Interviewer: The target is a PRD domain-containing protein from Pasteurellaceae, possibly just one domain of it. Its sequence is: MQRFEILYQAKMIDKPVLHLISQLRQQLLQSGIDCKMSQVEMLLTHLAMALMRIRQNNIETVGLDAQSMQEIQSSEVYPQLLAYHHNMLALIQAEFPDLVIPESENSYLIANWYSLSLIRADCFKPIVLS

The starting nanobody, numbered sequentially rather than by an antibody scheme, is: QVQLVESGGGLVQAGGSLRLSCAASGNIFDDYDMGWYRQTPGSQRELVATIGSWDPIYAGNTNYVDSVKGRFTISGDNAKNTVYLQMSSLKPEDTAVYYCNLVKHLAFGLFKREYWGQGTQVTVSS

Predicted starting complex, target first:
């Protein structure tokens, strides 16, 4: 959380975003994801900055291309990736009830989860039943 | 979408100076690099200089091709989404079309989106 305190003190993020990041970080820890990993810190940083941009109506209007989305959607990790993403969207909705995340921005948030899954695929695979 | 508008090219005598500007317009993520490439007829575009960082805490890192080190300086104005290339001690071999480039880094560099300017001619006479 020290990185995000620095961003808050620098006025790059505000208190509601800092609170949301703290909650998401706790959910990731409960899911067994090590939040000391640089990729987890970068995922949380990109989310925090994206929320500040979107709330200021500074929106990326072109989403991820279809080929990249197909790669993500066809991956073995996609069902668990969506579960993490859905939980994140629920935290966003609770903190910002009137905020709409455009599909273009949503696609980049999904891509951030996918990038994490390439380093920690063990956290994104379903439990194998024997 | 992102558009890149270059300016500042022209004709200059050897030993002279020029300052190129590139303004980026449109919606831009915070995680991008900008740079300058140059091209002579019959050759591939070559990197000249880049500036940027994918971590919002880091100051922008610069990188230069060896042939311009000490003569060219890349700098940025983040408030204007503009980068500059200050070219000093110009040589005839610096004659080229100079292109502005912006690379958005998505998913920590797993996916990239690249934009190019139209190019501006720099001609250095002997």
């Amino acid at each position: 959380m020290q990185r995000f305190e620095i961003l808050y003190q620098a006025k790059m993020i505000d208190k509601p975003v800092l609170h949301l990041i703290s909650q998401l970080r706790q959910q990731l820890l409960q899911s067994g994801i090590d939040c000391k990993m640089s990729q987890v810190e970068m995922l949380l940083t990109h989310l925090a900055m994206a929320l500040m941009r979107i709330r200021q109506n500074n929106i990326e209007t072109v989403g991820l291309d279809a080929q990249s989305m197909q790669e993500i959607q066809s991956s073995e990790v996609y069902p668990q990736l969506l579960a993490y993403h859905h939980n994140m969207l629920a935290l966003i909705q609770a903190e910002f009830p009137d905020l709409v995340i455009p599909e273009s921005e949503n696609s980049y948030l999904i891509a951030n989860w996918y990038s994490l899954s390439l380093i920690r695929a063990d956290c994104f695979k379903p439990i194998v039943l024997s | 979408q992102v558009q890149l508008v270059e300016s500042g090219g022209g004709l200059v005598q050897a030993g002279g100076s020029l300052r190129l500007s590139c303004a980026a317009s449109g919606n831009i993520f915070d995680d991008y690099d900008m740079g300058w490439y140059r091209q002579t007829p019959g050759s591939q575009r070559e990197l000249v200089a880049t500036i940027g960082s994918w971590d919002p805490i880091y100051a922008g890192n610069t990188n230069y091709v060896d042939s311009v080190k000490g003569r060219f300086t890349i700098s940025g104005d983040n408030a204007k989404n503009t980068v500059y290339l200050q070219m000093s001690s110009l040589k005839p071999e610096d004659t080229a079309v100079y292109y502005c480039n912006l690379v958005k880094h998505l998913a920590f560099g797993l996916f990239k989106r690249e934009y190019w300017g139209q190019g501006t001619q720099v001609t250095v006479s002997s």

Where does it sit?

Designer: On a mostly helical surface that includes the target's M42, H46, N112 and S115, beside a loop carrying E60. All structures and binding effects here are computed, with none tested experimentally.

Interviewer: In the nanobody's CDR3, F108 packs against the target's M42, L43, H46, N112 and S115. Which way does F108L move binding?

Designer: Upward: predicted binding improves. Leucine keeps all five neighbors, so its smaller, flexible side chain may fit them more comfortably. This becomes the running best.

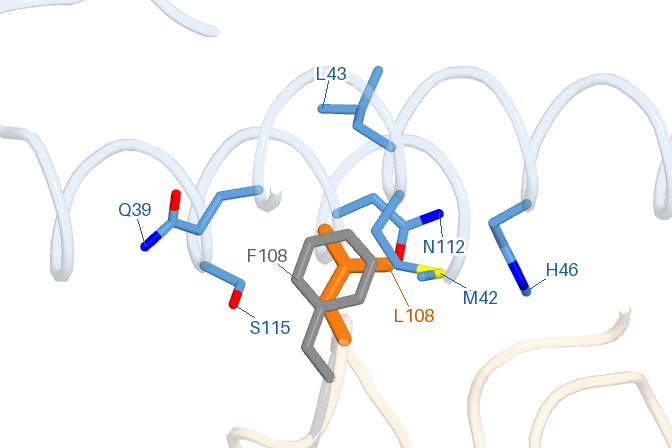
F108L beside target M42, L43 and H46, with the old side chain gray, the new one orange and target residues blue. Here and below, any dashes link polar atoms that lie close in one sampled model; the discussion ignores those that don't recur across predictions.

Interviewer: N27, in CDR1, hydrogen-bonds to target T61, and L108 occupies that patch. Does N27Y+L108Y bind more or less avidly than the running best?

Designer: Far less avidly, by prediction, and no reliable pose emerges. Two added rings may be hard to accommodate in this nanobody, though neither can be singled out.

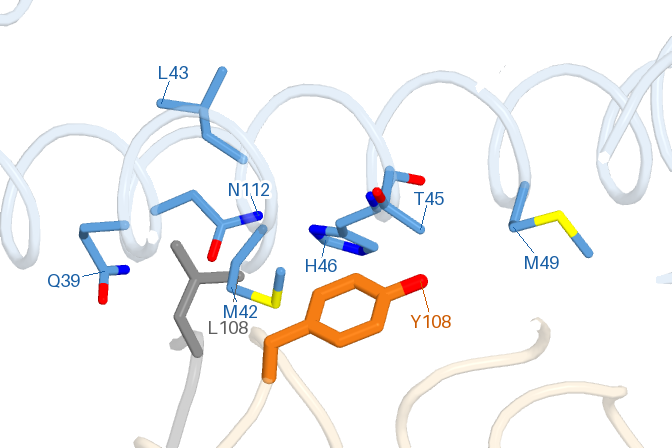
L108Y with target Q39, M42 and H46.

Interviewer: CDR3's L110 lies against target Y114, S115 and L118. Is L108F+L110I worse at binding?

Designer: Yes, it's predicted to be much worse, with no dependable placement. F108 merely restores the starting residue, so suspicion falls on isoleucine, which branches closer to the backbone than leucine.

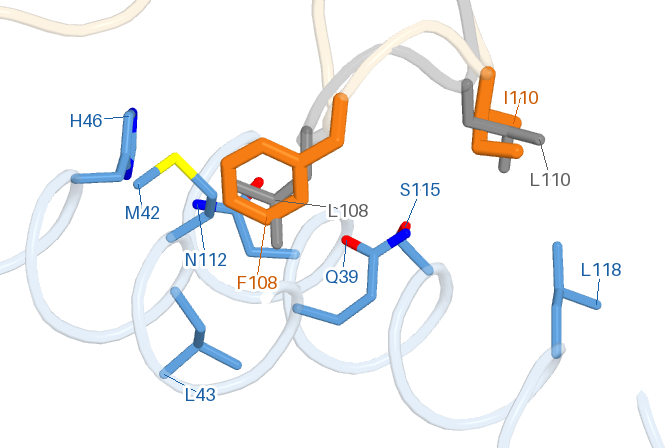
L108F+L110I with target M42, H46, S115 and L118.

Interviewer: CDR2's W54 rests on target M42, and N27 bonds to T61. I'm worried N27Q+W54P might wreck binding. Should I be?

Designer: Yes, binding is predicted to worsen. Q27 only grazes target E60 and V62, and P54 makes no lasting contact. Either lost interaction could matter.

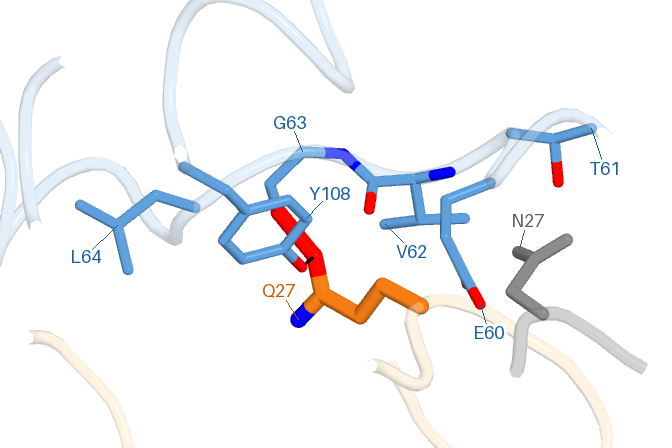
N27Q near target E60, T61 and V62.

Interviewer: CDR2's I57 touches target R3 and L7, while CDR3's K104 forms a salt bridge with E60. What direction does I57L+K104L take?

Designer: Downward in the model. L57 meets target I6 and L7, and L104 has no stable partner. Losing the charge pair is a plausible cause, but both positions change.

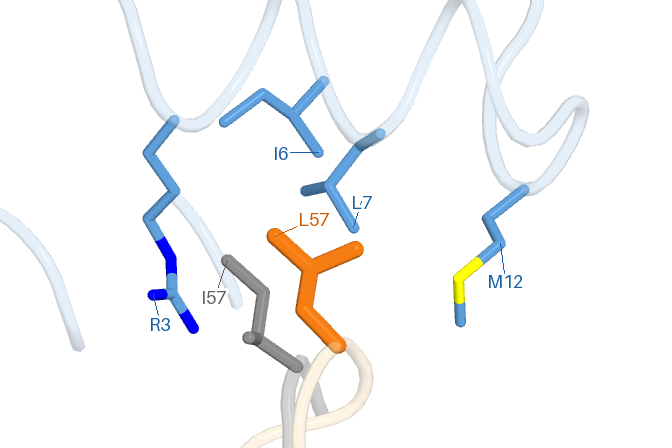
I57L with target R3, I6 and L7.

Interviewer: CDR3's A107 sits against target A111, its backbone bonded to S115. Does A107H bind more or less avidly?

Designer: Far less avidly, the prediction says, without a credible pose. With the backbone so close to the helix, there is probably no room for a ring.

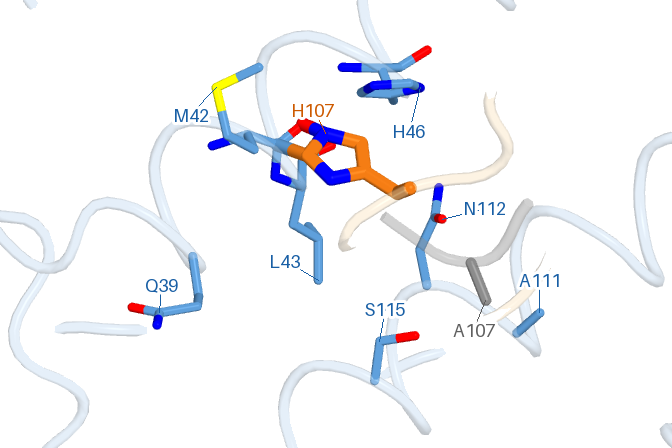
A107H with target A111, N112 and S115.

Interviewer: CDR2's D55 pairs with target R3 and touches M42, and CDR3's F111 contacts S68. Is D55L+F111N worse?

Designer: Yes, far worse as modeled, and its position is uncertain. It gives up both a complementary charge and an aromatic surface, and either might be responsible.

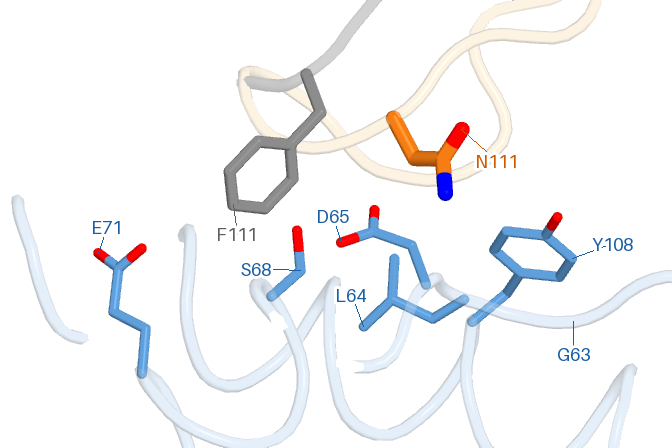
F111N near target L64, S68 and E71.

Interviewer: D55 and K104 form salt bridges with target R3 and E60. Should I worry about D55E+K104G?

Designer: Yes, predicted binding falls sharply, with no convincing pose. Glutamate keeps the charge but extends its reach, while glycine removes a charge and may loosen CDR3.

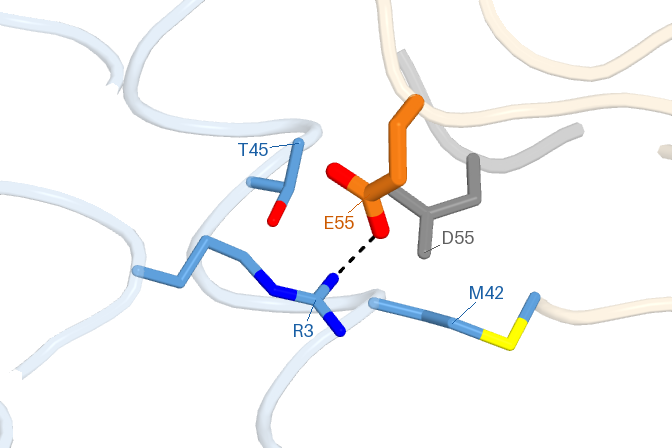
D55E with target R3, M42 and T45.

Interviewer: CDR3's L106 leans on the target's Y108, and F111 on S68. Which way does L106V+F111H go?

Designer: Computed binding deteriorates. V106 keeps its partner, but H111 has no steady one, and L110 loses target Y114 and S115. The more polar ring may anchor this stretch poorly, although valine could contribute.

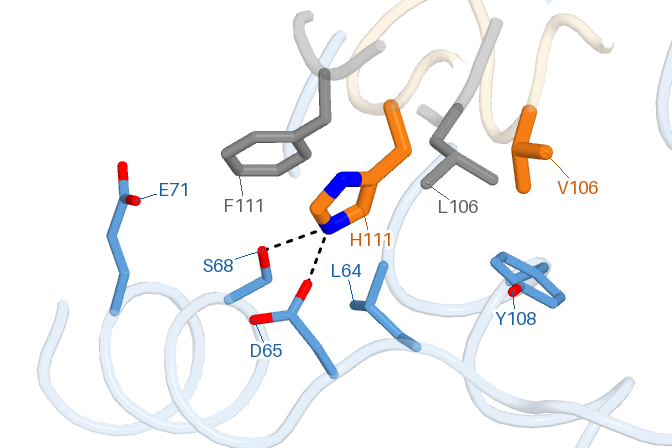
L106V+F111H with target L64, S68 and Y108.

Interviewer: CDR1's F29 packs against target R53 and E60, and L108 still sits by M42 and L43. Is F29Q+L108E more or less avid?

Designer: Much less, in the prediction, and it finds no trustworthy pose. Two hydrophobic side chains turn polar, and burying glutamate beside methionine and leucine is likely costly.

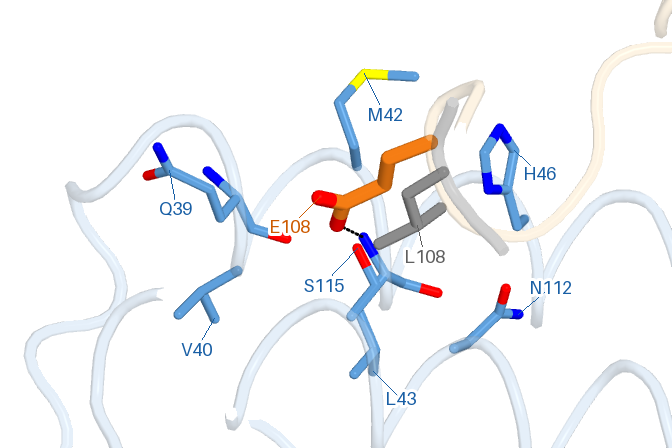
L108E with target M42, L43 and H46.

Interviewer: CDR1's D31 hydrogen-bonds to target H46, while CDR3's K112 has no regular contact. Is D31F+K112P worse?

Designer: No, it's predicted to be better, and becomes the running best. F31 spreads across target T45, H46 and M49, and L108 gains backbone bonds to N112 and S115, though A107 loses its bond to S115. P112 stays off the target but may stiffen CDR3. Packing, stiffening or both could help.

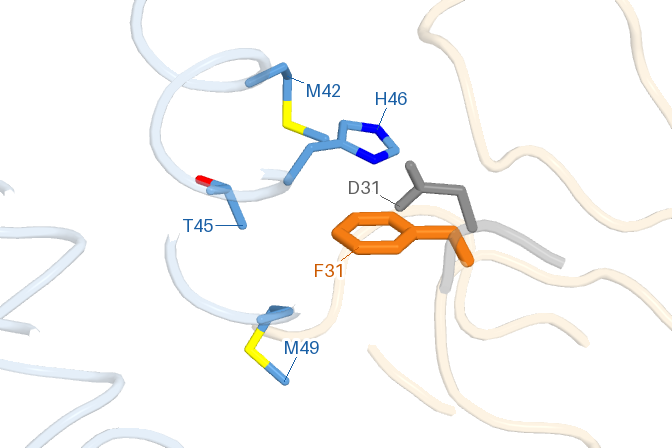
D31F with target T45, H46 and M49.

Interviewer: I57 now touches target R3, I6 and L7, and L110 meets Y114, S115 and L118. Might I57S+L110F wreck binding?

Designer: Yes, a large loss is expected, with no reliable pose. Serine offers little hydrophobic surface, and phenylalanine may crowd the helix.

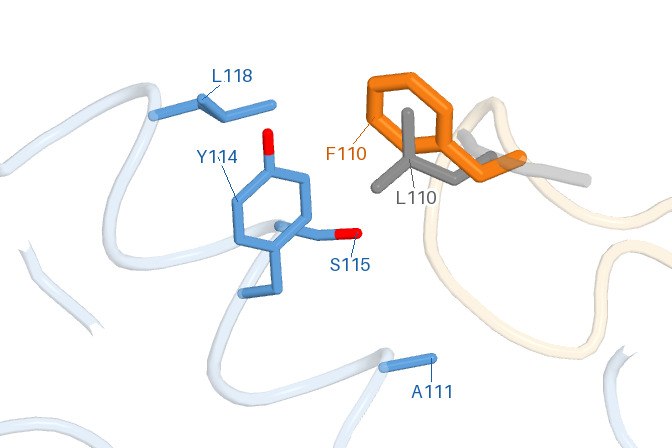
L110F with target Y114, S115 and L118.

Interviewer: F31 covers target T45, H46 and M49. L106 touches target E60 and Y108, with backbone bonds to H46 and N112. What direction for F31I+L106F?

Designer: Steeply downward, as modeled. I31 touches only M42 and H46, and F106 keeps the packing but loses both backbone bonds. Reduced coverage and a displaced CDR3 may each contribute.

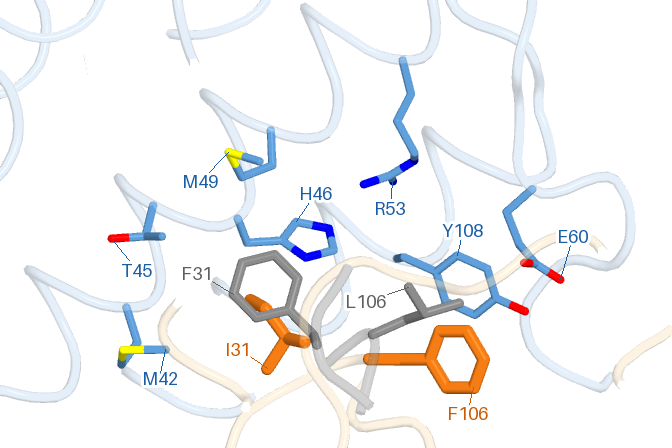
F31I+L106F with target H46, M49, E60 and Y108.

Interviewer: CDR2's P56 nestles against target M12 and T45, and L106 has those same contacts. Does P56E+L106E bind more or less avidly?

Designer: Less avidly, by prediction. E56 touches target L7 instead, and E106 still meets target Y108 but approaches the like-charged D65. Repulsion and lost proline packing may outweigh a new salt bridge from the nanobody's R113 to D65.

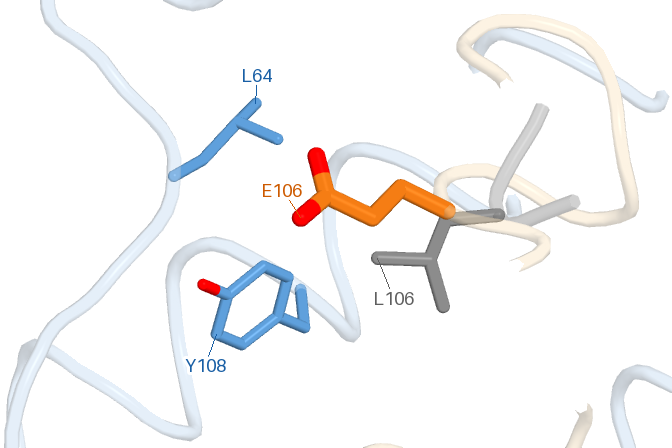
L106E near target L64 and Y108, with the old binder overlaid on the new pose.

Interviewer: N27 now just brushes target E60, while L108 touches M42 and bonds through its backbone to N112 and S115. Is N27Y+L108Y worse on this background?

Designer: No, it's predicted to be better, and is carried forward. Y27 packs against target N58, and the nanobody's Y108 adds Q39 while keeping both bonds. This same pair fares badly without D31F+K112P, which presumably positions the loops to accept the rings.

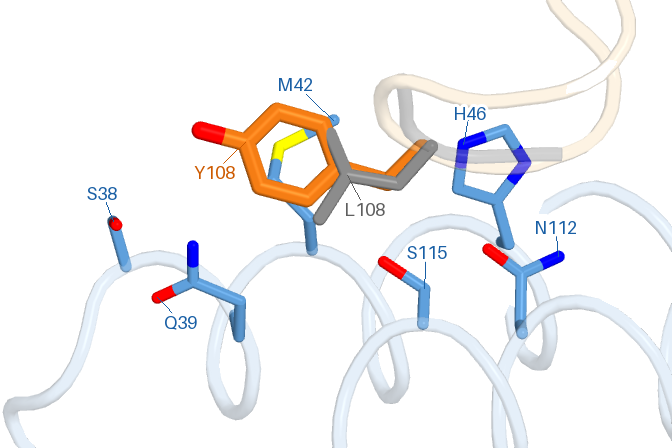
L108Y with target Q39, M42, N112 and S115.

Interviewer: W54 rests on target M42, and L106 still packs on target E60 and Y108, bonded to H46 and N112. Should W54Y+L106I worry me?

Designer: No, the model says it enhances binding, making it the running best. Y54 scarcely reaches M42, and I106 retains only target Y108 and the N112 bond, so local contacts don't explain the gain. It may come from Y27, which adds a bond to N58's backbone and packing on I59 and E60.

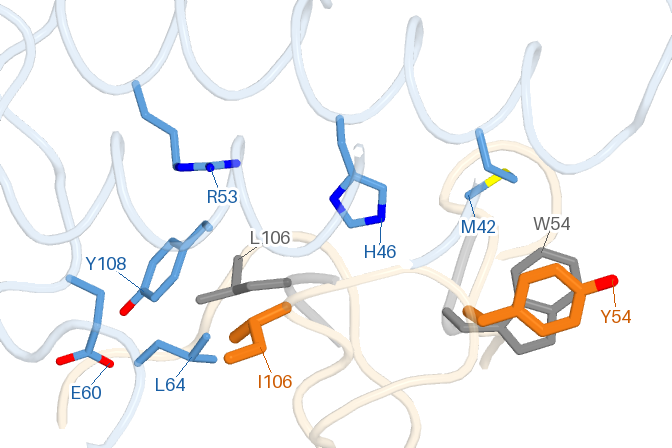
W54Y+L106I with target M42, E60 and Y108.

Interviewer: CDR3's R113 forms a salt bridge with target E60, bonds to the backbone of V62 and G63, and both bonds to and packs on target Y108. Which way does R113N go?

Designer: Sharply downward in the prediction. N113 holds no lasting contact, and Y27 loses N58 and I59. Short, neutral asparagine probably cannot replace arginine's reach, charge and multiple hydrogen bond donors.

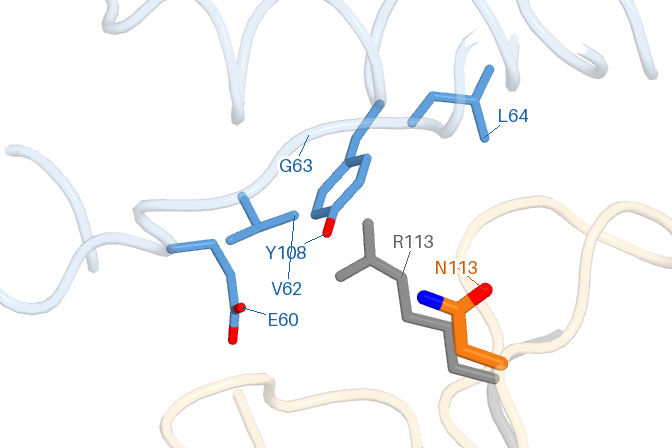
R113N with target E60, V62, G63 and Y108.

Interviewer: Which design is best overall?

Designer: The one carrying N27Y+D31F+W54Y+L106I+F108Y+K112P relative to the start. It has a confidently modeled interface and far better predicted binding: QVQLVESGGGLVQAGGSLRLSCAASGYIFDFYDMGWYRQTPGSQRELVATIGSYDPIYAGNTNYVDSVKGRFTISGDNAKNTVYLQMSSLKPEDTAVYYCNLVKHIAYGLFPREYWGQGTQVTVSS

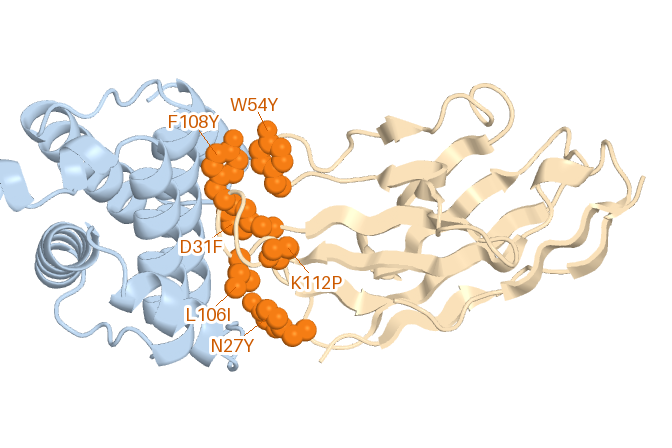
The final complex, with the target pale blue, the nanobody pale orange and the changed side chains as orange spheres.

Interviewer: What does this target want from a binder?

Designer: The predictions favor hydrophobic packing bordered by matched charges. On the nanobody, that means F31 over the target's T45, H46 and M49, a small residue at 107, leucine at 110, and aliphatic leucine or isoleucine at 106. Aromatic F29 and F111, along with P56 and I57, supply further packing. Tyrosines at 27 and 108 are favored together once F31 and P112 are present. R113 and K104 meet the target's E60, and D55 meets its R3.

The models argue against enlarging 107 or replacing R113 with a short, neutral residue. Less certainly, since the substitutions come in pairs, they disfavor acids at 106 or 108, reshaping 110, making 111 polar and removing the salt bridges.